# Mutations in a minibinder against a putative bacterial pterin-4-alpha-carbinolamine dehydratase

Target, the putative dehydratase: MKRLTKQDIDDQLKGLKGWEYKENYIFKNFIFQTFFEAFTLLCKAAFIAEKLDHHPDWSGVYNKVTLKLNTHDAGGVTQKDIDFAIEIEKSM

Starting binder, 65 residues: MSEEEMTEKLRARGLSDSEIAEVMRLFDREYEKLGIKGADELSPRVARVFIKLGTAYIQRLRENQ

Structure prediction before any mutation:
């Protein structure tokens, strides 16, 4: 899987509200009204990771979720990371 | 993963029987939201995420007491 250029990433993130590119990863901070909404998102992320066979690191604290995505083997962001973000947004 | 296996893993994380029961109720609500019937539909990798999240939920409850 080939590492995307900054321009490729920026272009694709135009359609992904709230996602940002920083150095070698893309990320989004989600803030929900309740703990249960944040919990549900992380459960959905686990299923998406299985579907795409791509298991990036993510974290959550109560009503907040941070998703950070990159492809370790490529040393940066690949189309797998963008596709993961797209699937997350579709699940919402 | 069976509910028995999930219970054993939660107990290994230091949860009491009453805390495990609370977590299993939380999971049941999530299964309903996600359209699945129960823990046996979870792959081992997804089940580990649920166990981690359930453990974190209990730790949060303990801190608020």
């Amino acid at each position: 899987m080939k590492r995307l250029t900054k321009q490729d990433i920026d272009d694709q993130l135009k359609g992904l509200k709230g996602w940002e590119y920083k150095e070698n990863y893309i990320f989004k901070n989600f803030i929900f009204q309740t703990f249960f909404e944040a919990f549900t998102l992380l459960c959905k992320a686990a299923f998406i990771a299985e579907k795409l066979d791509h298991h990036p690191d993510w974290s959550g604290v109560y009503n907040k979720v941070t998703l950070k995505l990159n492809t370790h083997d490529a040393g940066g962001v690949t189309q797998k990371d963008i596709d993961f973000a797209i699937e997350i947004e579709k699940s919402m | 993963m069976s509910e028995e296996e999930m219970t054993e893993k939660l107990r290994a994380r230091g949860l009491s029987d009453s805390e495990i029961a609370e977590v299993m109720r939380l999971f049941d609500r999530e299964y309903e939201k996600l359209g699945i019937k129960g823990a046996d539909e979870l792959s081992p990798r997804v089940a580990r995420v649920f166990i981690k999240l359930g453990t974190a939920y209990i730790q949060r409850l303990r801190e608020n007491q």

The target site is mostly helical and hydrophobic. F35, F36 and F39 form an aromatic cluster, and L42, C43, A46 and F47 continue the nonpolar surface. Polar T40, K44 and E50 accompany them, with W58 on a strand and H55 and Y62 in loops.

The binder meets this site with helix 2, helix 3 and the loop between them. All structures and binding effects here come from computation rather than measurement. Each step mutates the parent sequence, meaning the best design so far, and is compared with it.

## Step 1: K33R and G54N

The mutations are K33R in helix 2 and G54N in helix 3. Predicted outcome: a large loss of affinity. In the parent, binder K33 hydrogen-bonds to target T40, and binder G54 grazes target F39. The variant cannot be placed reliably on the target. Position 54 may lack room for a side chain, but the two mutations are not tested separately. Neither is kept.

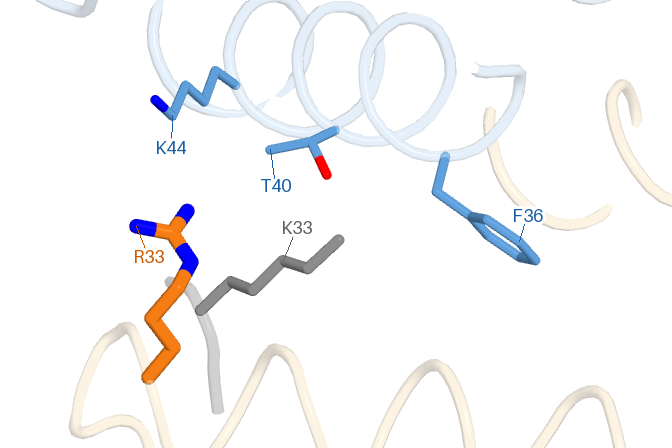
K33R overlaid on the parent's pose, with the old side chain gray, the new one orange, and target F36, T40 and K44 blue. The close-ups each come from a single predicted structure, whose polar contacts are dashed; the text follows the consensus of the predictions, so the two can differ.

## Step 2: E30Q and Y57D

The variant with E30Q in helix 2 and Y57D in helix 3 is predicted to bind far more weakly than the parent sequence. Binder E30 lies against target F39 and T40, hydrogen-bonding to the latter, while binder Y57 rests on target F35 and F36. No dependable binding mode emerges for the variant. A carboxylate beside two phenylalanines is plausibly costly, although E30Q may contribute. Both are dropped.

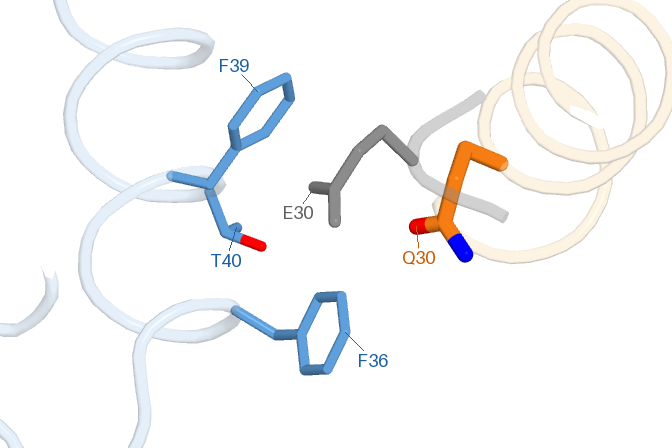
E30Q overlaid on the parent's pose, with target F36, F39 and T40.

## Step 3: K33R and G54S

K33R with G54S: modelled binding deteriorates sharply versus the parent sequence. The variant's placement is uncertain, so the fate of the contacts with target T40 and F39 is unknown. Even serine may be too large at binder position 54, though the accompanying arginine again prevents a clean assignment. The starting design remains the parent.

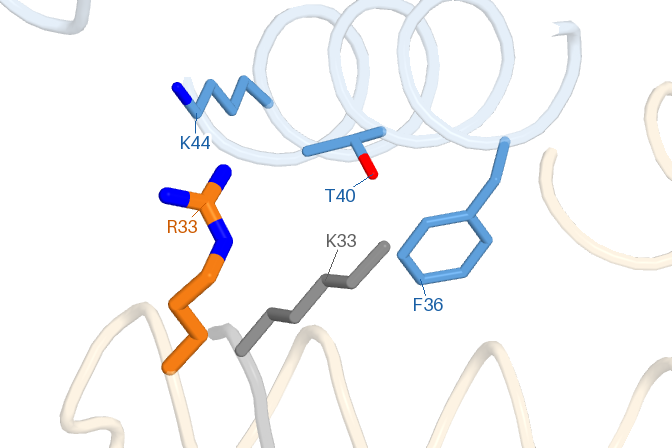
K33R with target F36, T40 and K44.

## Step 4: E30V

The mutation is E30V in helix 2. Predicted outcome: a gain of affinity. Glutamate contacts target F39 and hydrogen-bonds to T40, whereas valine sits against target F36, F39 and C43. Binder L26 also picks up target F35, and binder R29 reaches target F36, while binder K33 loses its hydrogen bond to target T40. Covering the aromatic cluster with nonpolar atoms appears to be worth more than those polar links. E30V enters the parent sequence.

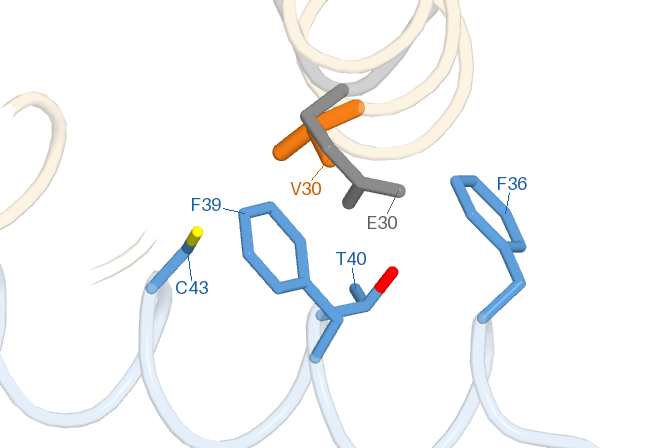
E30V with target F36, F39, T40 and C43.

## Step 5: V46R

Binding of the V46R variant, mutated in helix 3, is computed to be far weaker than that of the parent sequence. The valine nestles against target A46, F47 and E50, and the arginine variant has no trustworthy placement. Although arginine could in principle pair with that glutamate, it is probably too long and polar for this spot. Valine stays.

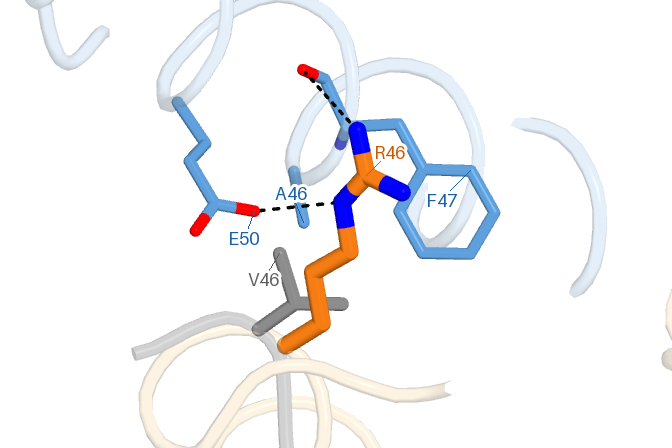
V46R with target A46, F47 and E50.

## Step 6: V46T

V46T: predicted binding deteriorates versus the parent sequence. Threonine resembles valine in shape, with a hydroxyl replacing one methyl. It still touches target F47 and forms a hydrogen bond to target E50, but loses target A46. The new bond apparently does not repay the lost nonpolar packing, and the mutation is dropped.

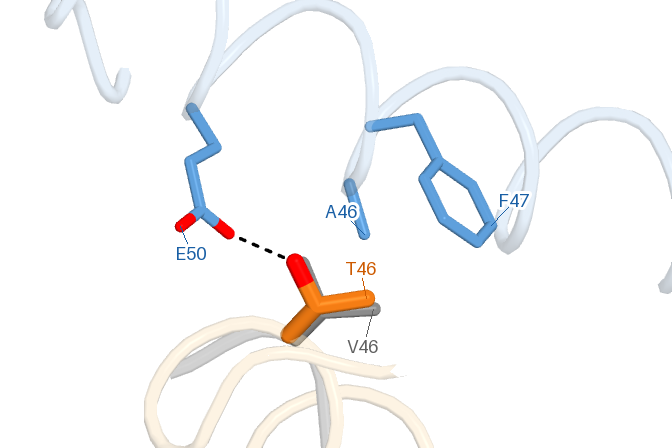
V46T with target A46, F47 and E50.

## Step 7: K33H and I36V

The mutations are K33H in helix 2 and I36V in the loop. Predicted outcome: essentially no change in affinity. Histidine lies against target F36 and T40, which lysine only brushes, and valine preserves the isoleucine's contact with target F47. Both positions seem tolerant, unless opposing effects cancel. Neither mutation is carried forward.

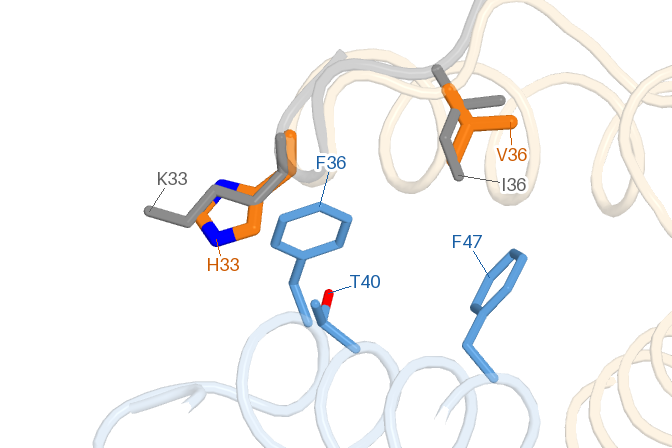
K33H and I36V with target F36, T40 and F47.

## Step 8: R29Y and L34F

With R29Y and L34F, both in helix 2, binding is expected to be far weaker than that of the parent sequence. Binder R29 leans on target F36, and binder L34 fits among target T40, K44 and F47. The variant's geometry is too uncertain to assign contacts. Rigid rings may fit poorly here, but either mutation could be responsible. Both are discarded.

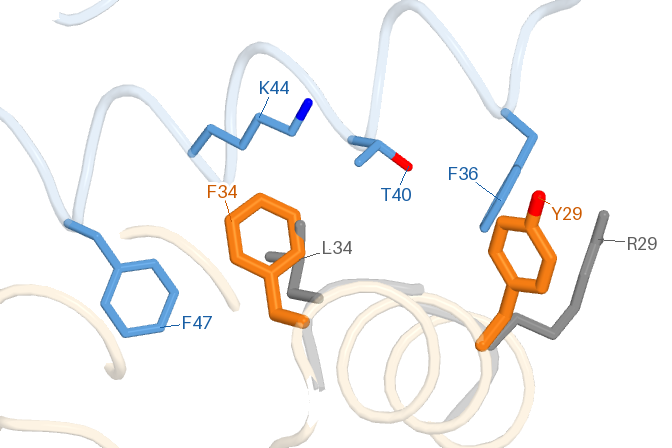
L34F and R29Y overlaid on the parent's pose, with target F36, T40, K44 and F47.

## Step 9: K33R and L53G

K33R in helix 2 with L53G in helix 3: computed binding improves over the parent sequence. Arginine settles onto target F36, which lysine hardly reaches. Glycine gives up the leucine's packing against target F39 and L42, and only skims target F35 and F39.

Elsewhere, binder L34 gains target C43, binder V49 gains target L42, and binder R45 forms a salt bridge with target E50, while binder L26 loses target F35. Removing bulk may let the helices seat differently, but neither mutation can be credited alone. Both enter the parent sequence.

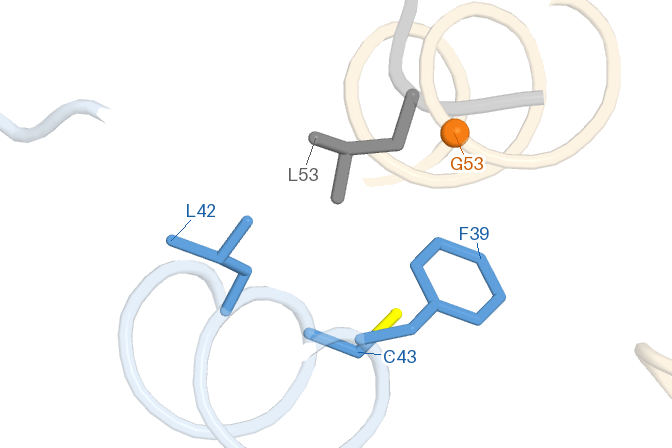
L53G with target F39, L42 and C43.

## Step 10: V46I

The mutation is V46I in helix 3. Predicted outcome: about the same affinity. Isoleucine touches target A46, F47 and E50, just as valine does. Both are nonpolar and branch at the beta carbon, which may explain why the extra carbon is tolerated. The parent keeps valine.

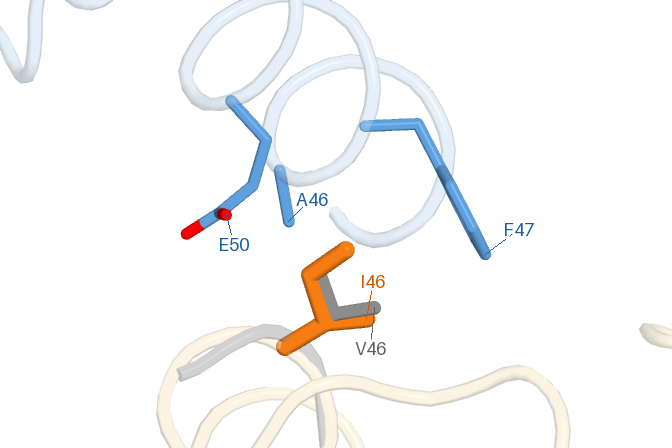
V46I with target A46, F47 and E50.

## Step 11: V46L

The V46L variant is predicted to bind more weakly than the parent sequence. Leucine retains target A46, F47 and E50, but the salt bridge from binder R45 to target E50 disappears. Binder L34 also loses target T40, and binder V49 loses target L42. Branching farther from the backbone may nudge the binder out of position. V46L is dropped.

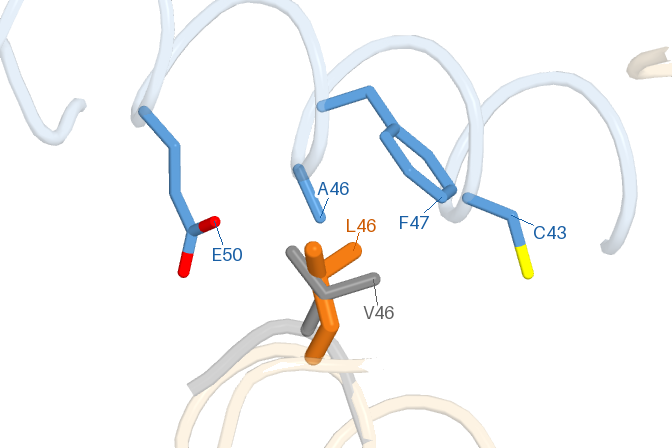
V46L with target C43, A46, F47 and E50.

## Step 12: L26W

L26W in helix 2: modelled binding deteriorates greatly versus the parent sequence. Leucine contacts target F39, while tryptophan spreads across target F35, F36 and F39. These contacts do not explain the loss, though the large indole may fit only with strain. Leucine stays.

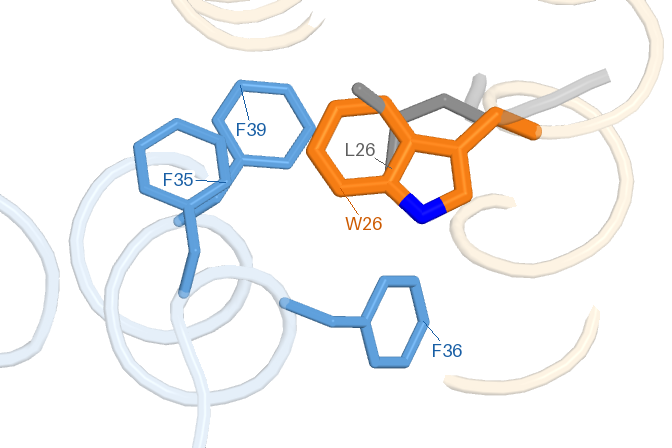
L26W with target F35, F36 and F39.

## Step 13: R60H

The mutation is R60H in helix 3. Predicted outcome: no appreciable change in affinity. Histidine takes over the arginine's contact with target Y62, and binder L26 regains target F35. This loop contact does not seem to require arginine's length or charge. The parent is unchanged.

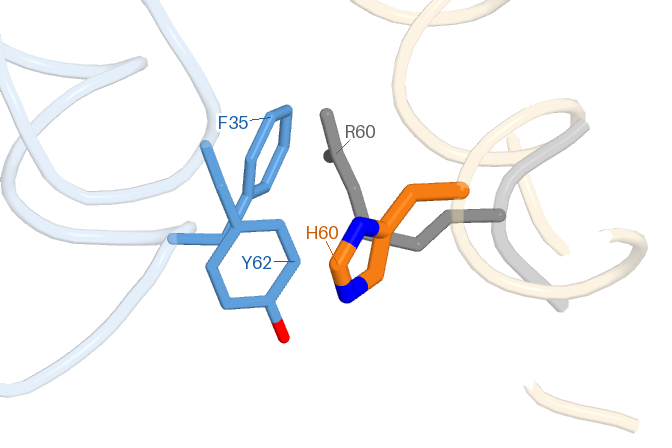
R60H with target F35 and Y62.

## Step 14: L34I and S43T

For the variant with L34I in helix 2 and S43T in the loop, predicted binding is stronger than that of the parent sequence. Isoleucine keeps target C43, K44 and F47 but releases T40. Threonine preserves the serine's hydrogen bond to target E50 and adds packing against it, while binder L26 recovers target F35. The beta-branched residues may fit more snugly, although their separate contributions are unknown. Both enter the parent sequence.

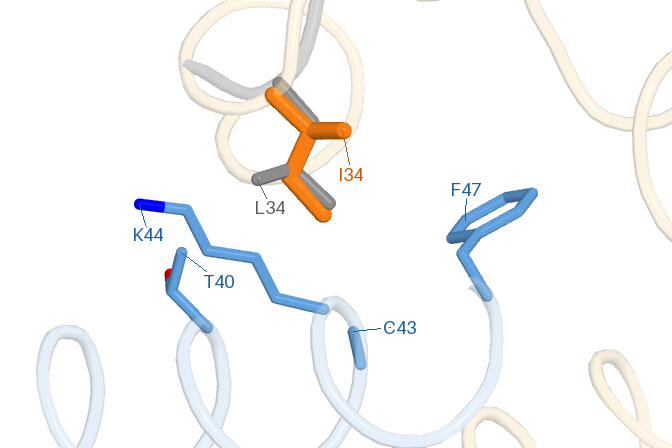
L34I with target T40, C43, K44 and F47.

## Step 15: Y57M

Y57M in helix 3: computed binding holds steady versus the parent sequence. Methionine lies against target F35 as tyrosine does, suggesting that nonpolar surface is enough here, without a ring or hydroxyl. Tyrosine is retained.

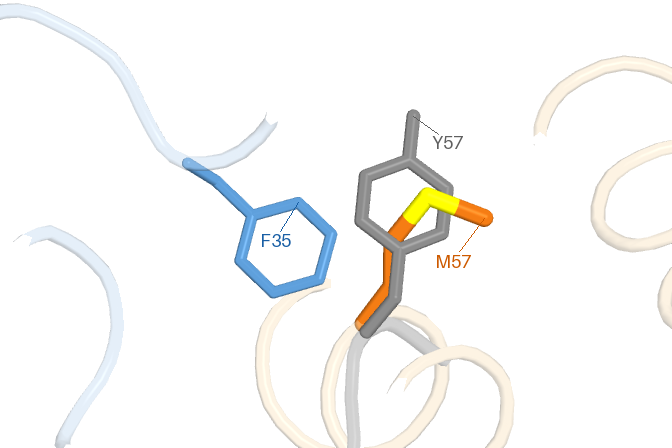
Y57M with target F35.

## Step 16: G53V

The mutation is G53V in helix 3. Predicted outcome: a large loss of affinity. Where glycine makes only glancing contact, valine presses on target F35, F39, L42 and W58, and binder K52 also reaches target W58. However, binder I36 loses target F47, binder V49 loses target L42, and binder T43 loses its hydrogen bond to target E50. The side chain may act as a wedge that lifts the loop away. Glycine stays.

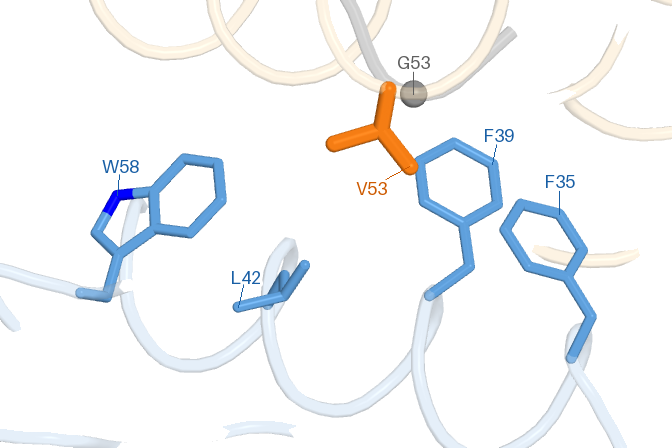
G53V with target F35, F39, L42 and W58.

## Step 17: R45N

Binding of the R45N variant, mutated in helix 3, is expected to be on par with that of the parent sequence. Arginine contacts target H55 and forms a salt bridge with target E50. Asparagine loses the histidine but still touches the glutamate and hydrogen-bonds to it, so a neutral donor appears sufficient. R45N is not adopted.

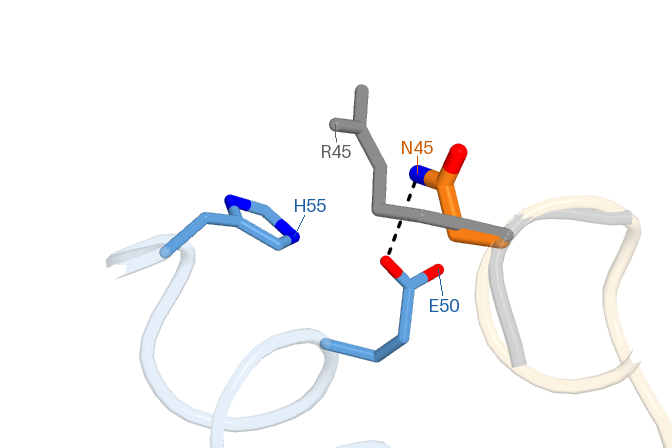
R45N with target E50 and H55.

## The design with E30V, K33R, L34I, S43T and L53G

The best design comes from step 14 and is predicted to bind far more strongly than the starting binder.

Final sequence: MSEEEMTEKLRARGLSDSEIAEVMRLFDRVYERIGIKGADELTPRVARVFIKGGTAYIQRLRENQ

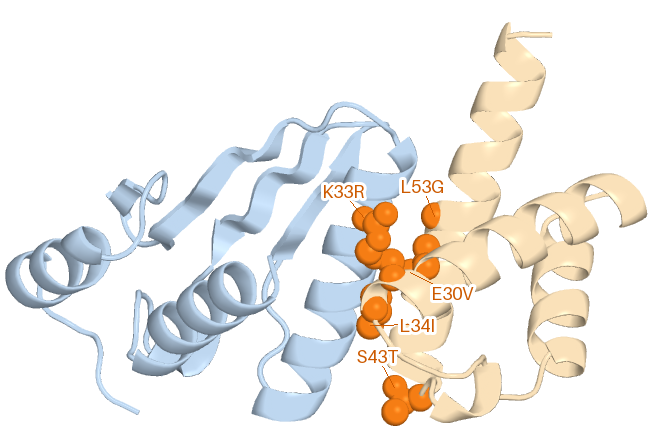
The whole final complex, with the target pale blue, the binder pale orange and the side chains that differ from the start as orange spheres.

## What this target wants from a binder

The predictions favor a closely fitting nonpolar face. Binder L26, F27 and V30 cover the target's aromatic cluster, with valine preferred over glutamate at position 30. Binder I34, I36, L42, V46 and F50 surround target F47, and binder V49 covers target L42 and A46. Binder position 46 does best with valine or isoleucine, while position 57 accepts tyrosine or methionine. The favored design has glycine at 53 and 54, although the evidence at 54 comes only from paired mutations.

At the polar edge, the predictions favor hydrogen-bond donors facing target E50: threonine at binder position 43, adopted together with I34, and arginine or asparagine at 45. Binder positions 33 and 60 appear more permissive.

The binder changes to avoid, by these predictions, are tryptophan at 26, valine at 53, and arginine, threonine or leucine at 46, along with the pairs E30Q/Y57D and R29Y/L34F. Added bulk can touch more of this target and still weaken modelled binding, so shape appears to matter more than reach.